Researcher: The target is a Trm112 family protein from Pseudomonadota: MDTKHLDMIVCPVTKSPLQHLDSERLAQMNTAIDAGGVHNHAEQSVSESLGEALVTHDGRVIYPIVDGIPILLEEESIDWNQIVE

The starting design is an 80-residue minibinder: MIEILKEFIEALKKGDRRAIIKVIKKAWKELKKFYKISKLDIALFFQYHAREGKKMIKEGKEEEFLELLRKEMQNFLKSQ

The predicted pose of the binder on its target:
Amino acid sequence: MDTKHLDMIVCPVTKSPLQHLDSERLAQMNTAIDAGGVHNHAEQSVSESLGEALVTHDGRVIYPIVDGIPILLEEESIDWNQIVE
Amino acid sequence: MIEILKEFIEALKKGDRRAIIKVIKKAWKELKKFYKISKLDIALFFQYHAREGKKMIKEGKEEEFLELLRKEMQNFLKSQ
Repeated sequence: MDTKHLDMIVCPVTKSPLQHLDSERLAQMNTAIDAGGVHNHAEQSVSESLGEALVTHDGRVIYPIVDGIPILLEEESIDWNQIVE
Repeated sequence: MIEILKEFIEALKKGDRRAIIKVIKKAWKELKKFYKISKLDIALFFQYHAREGKKMIKEGKEEEFLELLRKEMQNFLKSQ
């Protein structure tokens, strides 16, 4: 995703700025996705690993990027606490 | 363009992110022929309107939402 517009991209719920999910956390999330234990906010299973994602500054809420398109929908968001527990 | 906006409304009714992504890509393919506009700009336009749009559709205001989208798309394109 082109990063020069990133400061215009905000969480659709809180209106807070989003940042790229770093590669270490992305790998942890993808490991958990491959194991089959990850659900989005709509309680749908997440079955495809992510090439990119955005996260709130507190590190809590993850929004996927698919084909260079940020999916800024609360129902598609992933709670980071699933990944570390 | 009105047909693409109608497709967006149908995607919101389904609650299907893949349908929303398809609408964004379809809109971008058409608009990039005439405007200097990125896929991201179009994605932000549609997703900005998604939350209020879902509310308006549930309230039976689908036609009002379509007209809002049409006006907002015209304004968005004029700024490009």

How does it sit?

Modeller: Every structure and binding outcome here is a prediction, with no experimental measurement behind it. From binder helix 2, I21, I24 and K25 cover target V66, I69 and I71, while R17, R18 and K25 form salt bridges with target E76, E48 and D67. From helix 3, L40 and L44 meet a patch formed by target H5, I9 and P70. Binder K39, Q47 and R51 hydrogen-bond to target backbone, and K54 pairs with target E75.

Researcher: Call the best design so far the parent. How does Q47Y with R51Y rank against it?

Modeller: They look equivalent in predicted binding, so the parent stays. Y47 trades glutamine's hydrogen bonds to the backbone of target P70 and L72 for broader packing on I71, L72 and L73. Y51 gives up the bond to target P12. Added packing may offset the lost bonds.

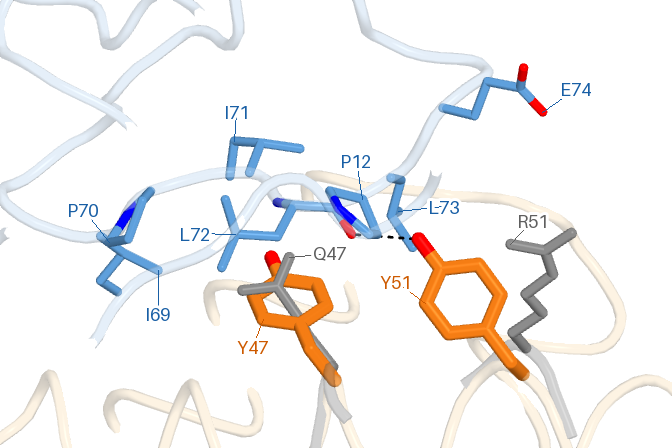
Q47Y and R51Y near target P12 and I71 to L73, with old side chains gray, new ones orange and target residues blue. These views use one predicted model apiece and draw its polar contacts as dashes; the text counts only contacts that most of the models share.

Researcher: Do R17V and K39L give better affinity?

Modeller: Yes, predicted affinity improves, and both carry forward. V17 loses the salt bridge but packs on target I71 as well as E76. L39 loses a backbone bond to target D67 and stays against I69. Nonpolar side chains plausibly suit these isoleucines, though neither edit can be credited alone.

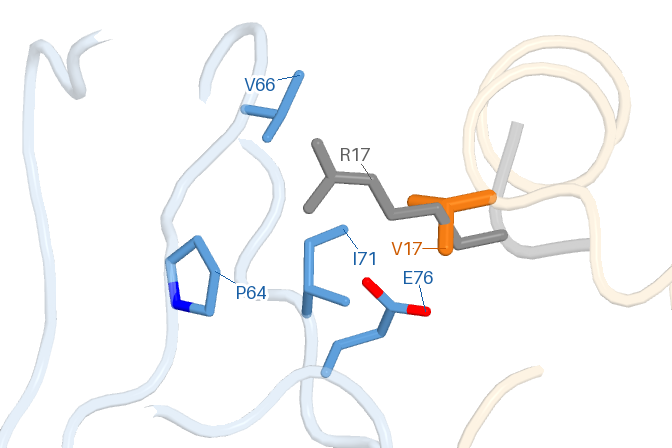
R17V beside target V66, I71 and E76.

Researcher: With L39N, L40F and A43Q in helix 3, is the complex more or less stable?

Modeller: Less stable, by prediction, and no reliable pose emerges to explain why. In the parent, L39 and A43 face target I69 and L40 rests on H5, I9 and P70, so added polarity or bulk could be responsible.

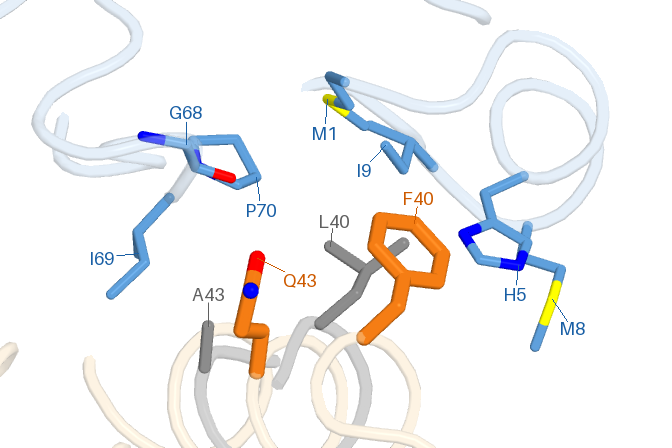
L40F and A43Q near target H5, I9, I69 and P70.

Researcher: Which binds more strongly, the parent or a variant with D41S and R51P?

Modeller: The variant, as modelled, so it becomes the parent. D41 only grazed target H5, R51 bonded to the backbone of P12, and neither replacement holds a contact. The contacts don't explain this gain, though removing an aspartate might help against an acidic target.

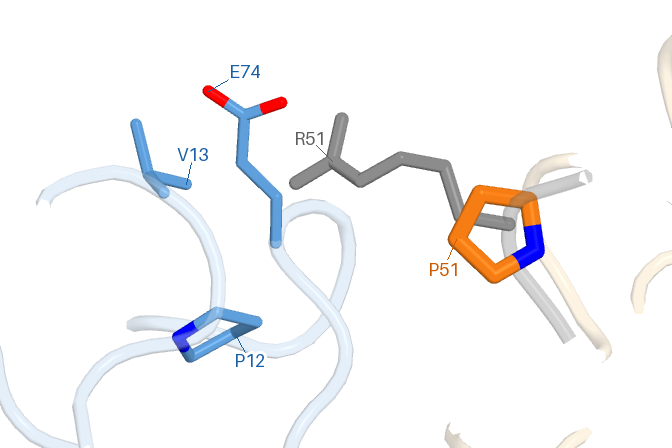
R51P near target P12, V13 and E74.

Researcher: Does L40E improve affinity?

Modeller: No, predicted affinity is far poorer. The glutamate hydrogen-bonds to target H5 and touches M1 and I9, but leaves P70. One hydrogen bond probably cannot repay the cost of putting a charge into this largely nonpolar patch.

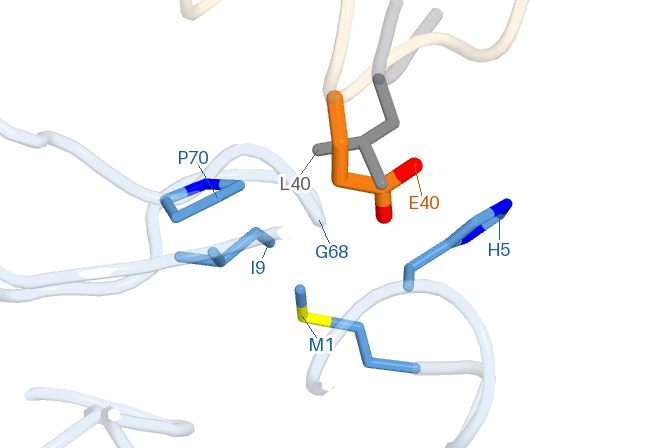
L40E among target M1, H5, I9 and P70.

Researcher: What do L40V, P51R and K54M do to stability?

Modeller: The modelled complex is less stable. V40 touches target M1, H5 and P70 but not I9, which binder L44 picks up. Binder S38 gains a hydrogen bond to target H5, while R51 only brushes E74. M54 loses the salt bridge to target E75, a possible cause.

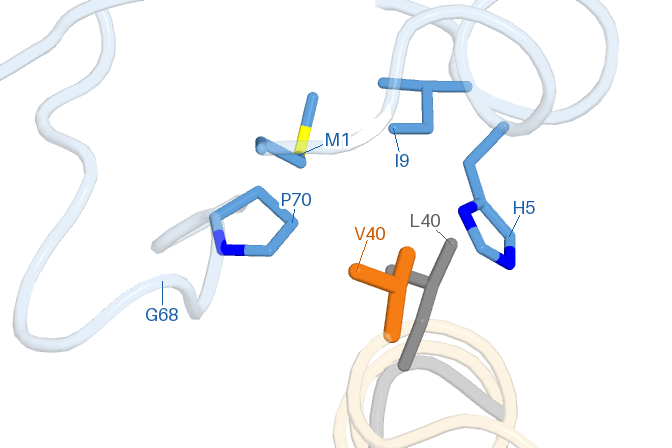
L40V among target M1, H5, I9 and P70.

Researcher: How do P51R and K54M rank without the valine?

Modeller: The parent is predicted to bind much more strongly. R51 now pairs with target E74, but the E75 bridge is again missing and binder K25 stops packing on target D67. The milder loss in the previous step suggests that V40 helps in this background.

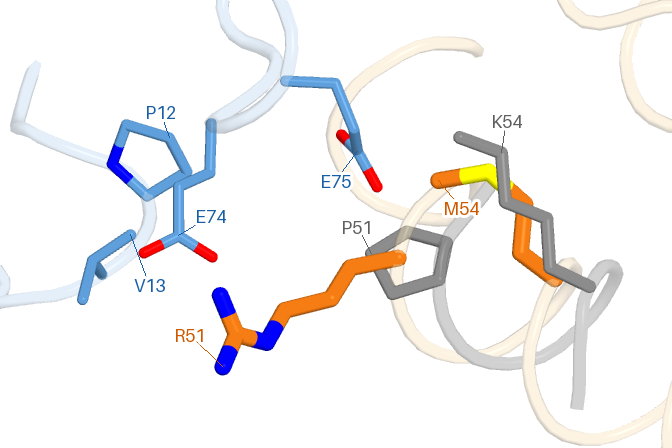
P51R and K54M near target E74 and E75.

Researcher: Is affinity better with A43M?

Modeller: No, it is computed to be far poorer. Alanine just reached target I69. Methionine packs on I69 and P70, but binder L40 loses its hold on P70. The longer side chain seems to crowd a spot where the proteins already fit closely.

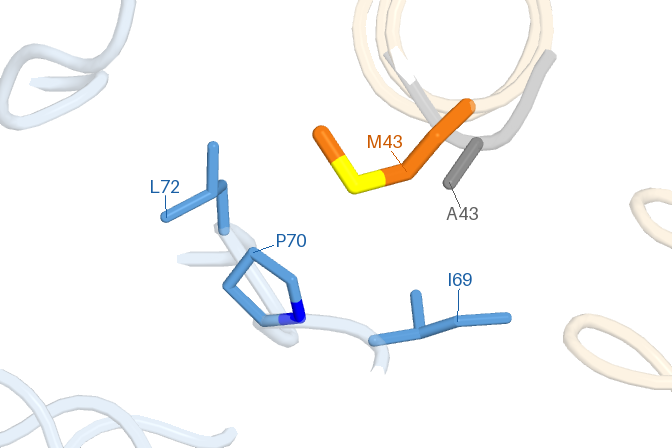
A43M beside target I69, P70 and L72.

Researcher: Would L40V, L44V and P51R make the complex more or less stable?

Modeller: More stable, in the prediction, and all three enter the parent. V40 keeps leucine's partners, target H5, I9 and P70, and adds M1 and M8. V44 also meets target M8, R51 bridges to E74, and binder Q47 gains packing on target L72. The shorter side chains may let helix 3 settle closer. Unlike the earlier step with V40 and R51, this one keeps K54 and shortens position 44, and either could matter.

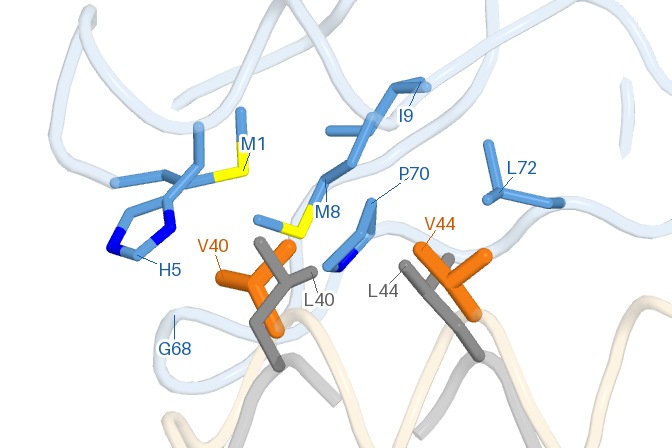
L40V and L44V near target M1, H5, M8, I9 and P70.

Researcher: Where do I21A and L39E together rank?

Modeller: Far below the parent in predicted binding. A21 lets go of target I71, and E39 sets a charge against I69, near the acidic D67. Despite a few new contacts, binder K25 loses its salt bridge, V40 loses target P70 and V44 loses target M8. Either edit could be unsettling the fit.

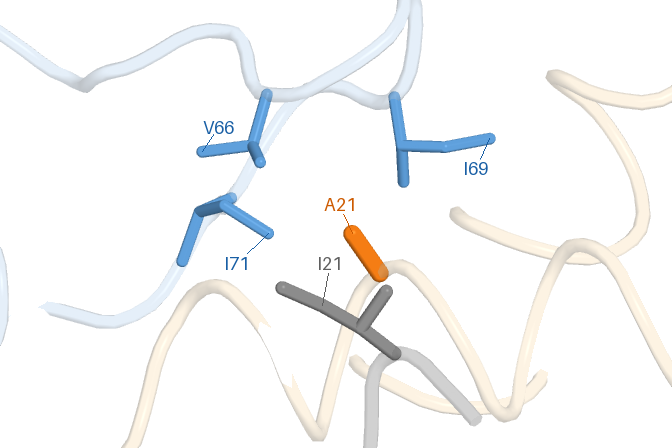
I21A facing target V66, I69 and I71.

Researcher: Do Q47N and R51L raise affinity?

Modeller: No, expected affinity falls sharply. Asparagine, one carbon shorter, keeps the bond to the backbone of target P70 but loses the one to L72, along with packing on I71 and L73. L51 cannot pair with target E74. An earlier parent improved while losing R51, so I suspect position 47 more.

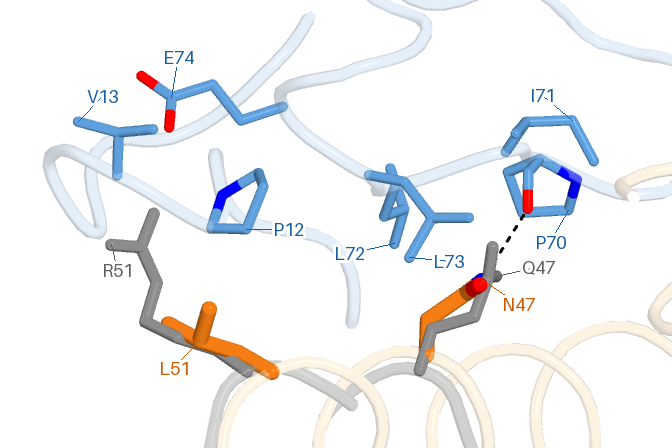
Q47N and R51L near target P70 to E74.

Researcher: How stable is the complex with I24M, S38I and Q47R?

Modeller: It is predicted to be much less stable, with no trustworthy pose. In the parent, I24 lies on target I69, the loop residue S38 skims target H5, and Q47 bonds to target backbone. Arginine may fit that last site badly, but the three effects cannot be separated.

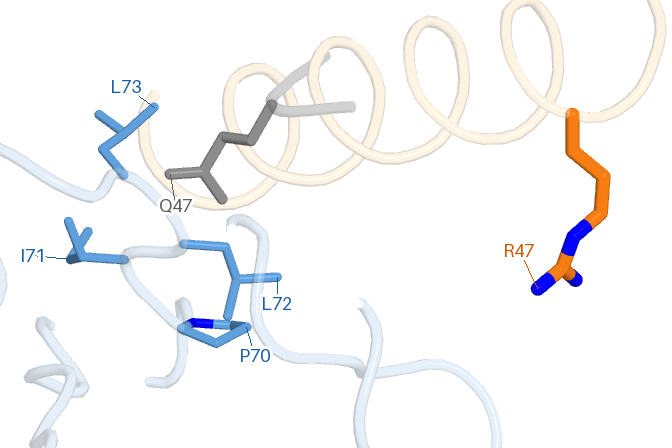
Q47R near target P70 to L73, with the variant overlaid on the parent's pose.

Researcher: Rank I21Y, L39N and A43L against the parent.

Modeller: The parent is far stronger in the prediction, and the variant's placement is too uncertain to read contacts from. All three positions face the target's nonpolar V66, I69, P70 and I71. Enlarging A43 goes badly again, though the other edits may share the blame.

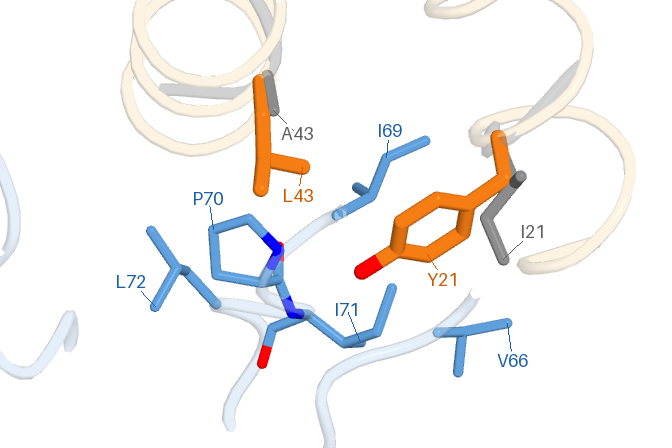
I21Y and A43L near target V66 and I69 to I71, with the variant overlaid on the parent's pose.

Researcher: Is affinity higher with V17F, Q47N and R51A?

Modeller: No, modelled affinity is much lower. F17 touches the same target residues as valine, I71 and E76. N47 again misses the backbone of target L72, and A51 drops the E74 bridge. Those losses repeat the other step with N47, so little can be concluded about phenylalanine.

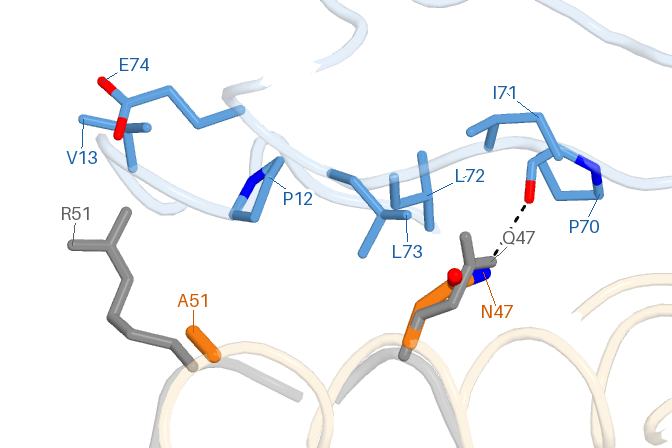
Q47N and R51A near target P70 to E74.

Researcher: Do I21F and R51K make the complex more or less stable?

Modeller: Less stable, as computed. F21 shifts from target V66 toward I69, and K51 fails to hold E74. Binder S38 and Y48 gain contacts, but binder I24, K25 and V40 lose packing on target I69, D67 and M8 respectively. The ring may be nudging its neighbours out of place.

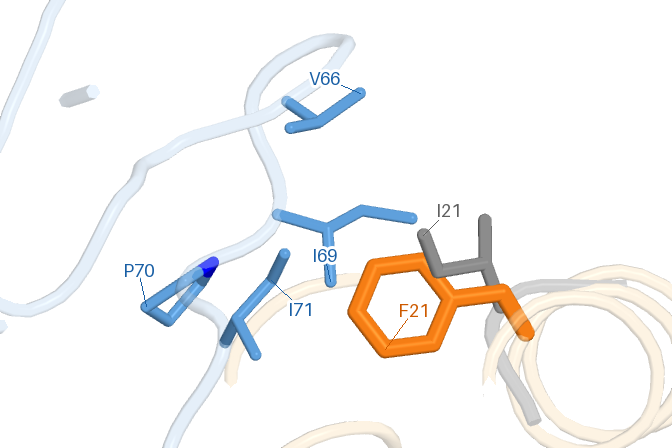
I21F against target V66, I69 and I71.

Researcher: How does V17R with K25Y compare?

Modeller: The parent is expected to bind far more strongly. R17 regains its salt bridge to target E76 but leaves I71. Y25 stays on target I69 and swaps the D67 salt bridge for a backbone hydrogen bond. This fits a preference for valine at 17, lysine at 25, or both.

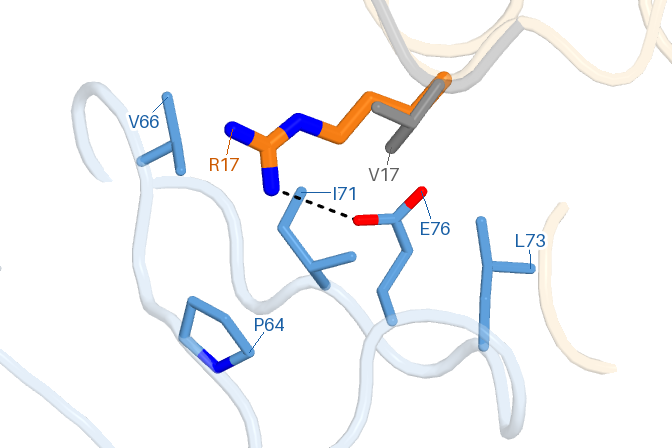
V17R beside target I71 and E76.

Researcher: Does Y48S, in helix 3, give better affinity?

Modeller: Yes, predicted affinity is better, and the edit is kept. Neither side chain holds a steady target contact, and binder V44 even loses its packing on target M8, so the contacts offer no explanation.

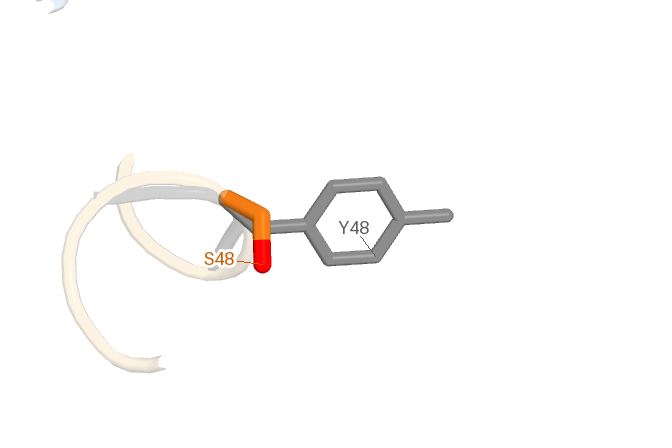
Y48S, with no target residue close enough to be drawn.

Researcher: Which design is best overall?

Modeller: That one, predicted to bind far better than the start, with a confidently modelled interface. It carries R17V, K39L, L40V, D41S, L44V and Y48S, and position 51 is back to arginine.

Its sequence is: MIEILKEFIEALKKGDVRAIIKVIKKAWKELKKFYKISLVSIAVFFQSHAREGKKMIKEGKEEEFLELLRKEMQNFLKSQ

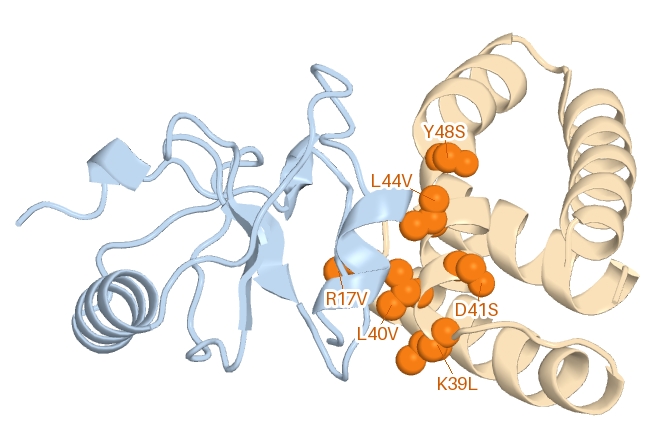
The final complex, with the target pale blue, the binder pale orange and side chains that differ from the start as orange spheres.

Researcher: So what does this target want from a binder?

Modeller: The predictions favor compact nonpolar side chains on two patches. Binder I21, I24 and L39 cover target V66, I69 and I71, with V17 alongside on E76. Binder V40 sits among target M1, H5, M8, I9 and P70, flanked by S38 on H5 and S41 on M8.

They also favor glutamine at binder position 47, long enough to bond to the backbone of both target P70 and L72, although tyrosine is tolerated in one paired step. Lysines at binder positions 25 and 54 complement target D67 and E75. Position 51 is less settled, since its bridge to target E74 does not persist in the final model. Serine is favored over tyrosine at 48, for unclear reasons.

The clearest things to avoid are a negative charge at binder position 40 and bulk at 43. On the weaker evidence of combined edits, the predictions also discourage resizing I21, shortening Q47, putting asparagine or glutamate at 39, and replacing either lysine.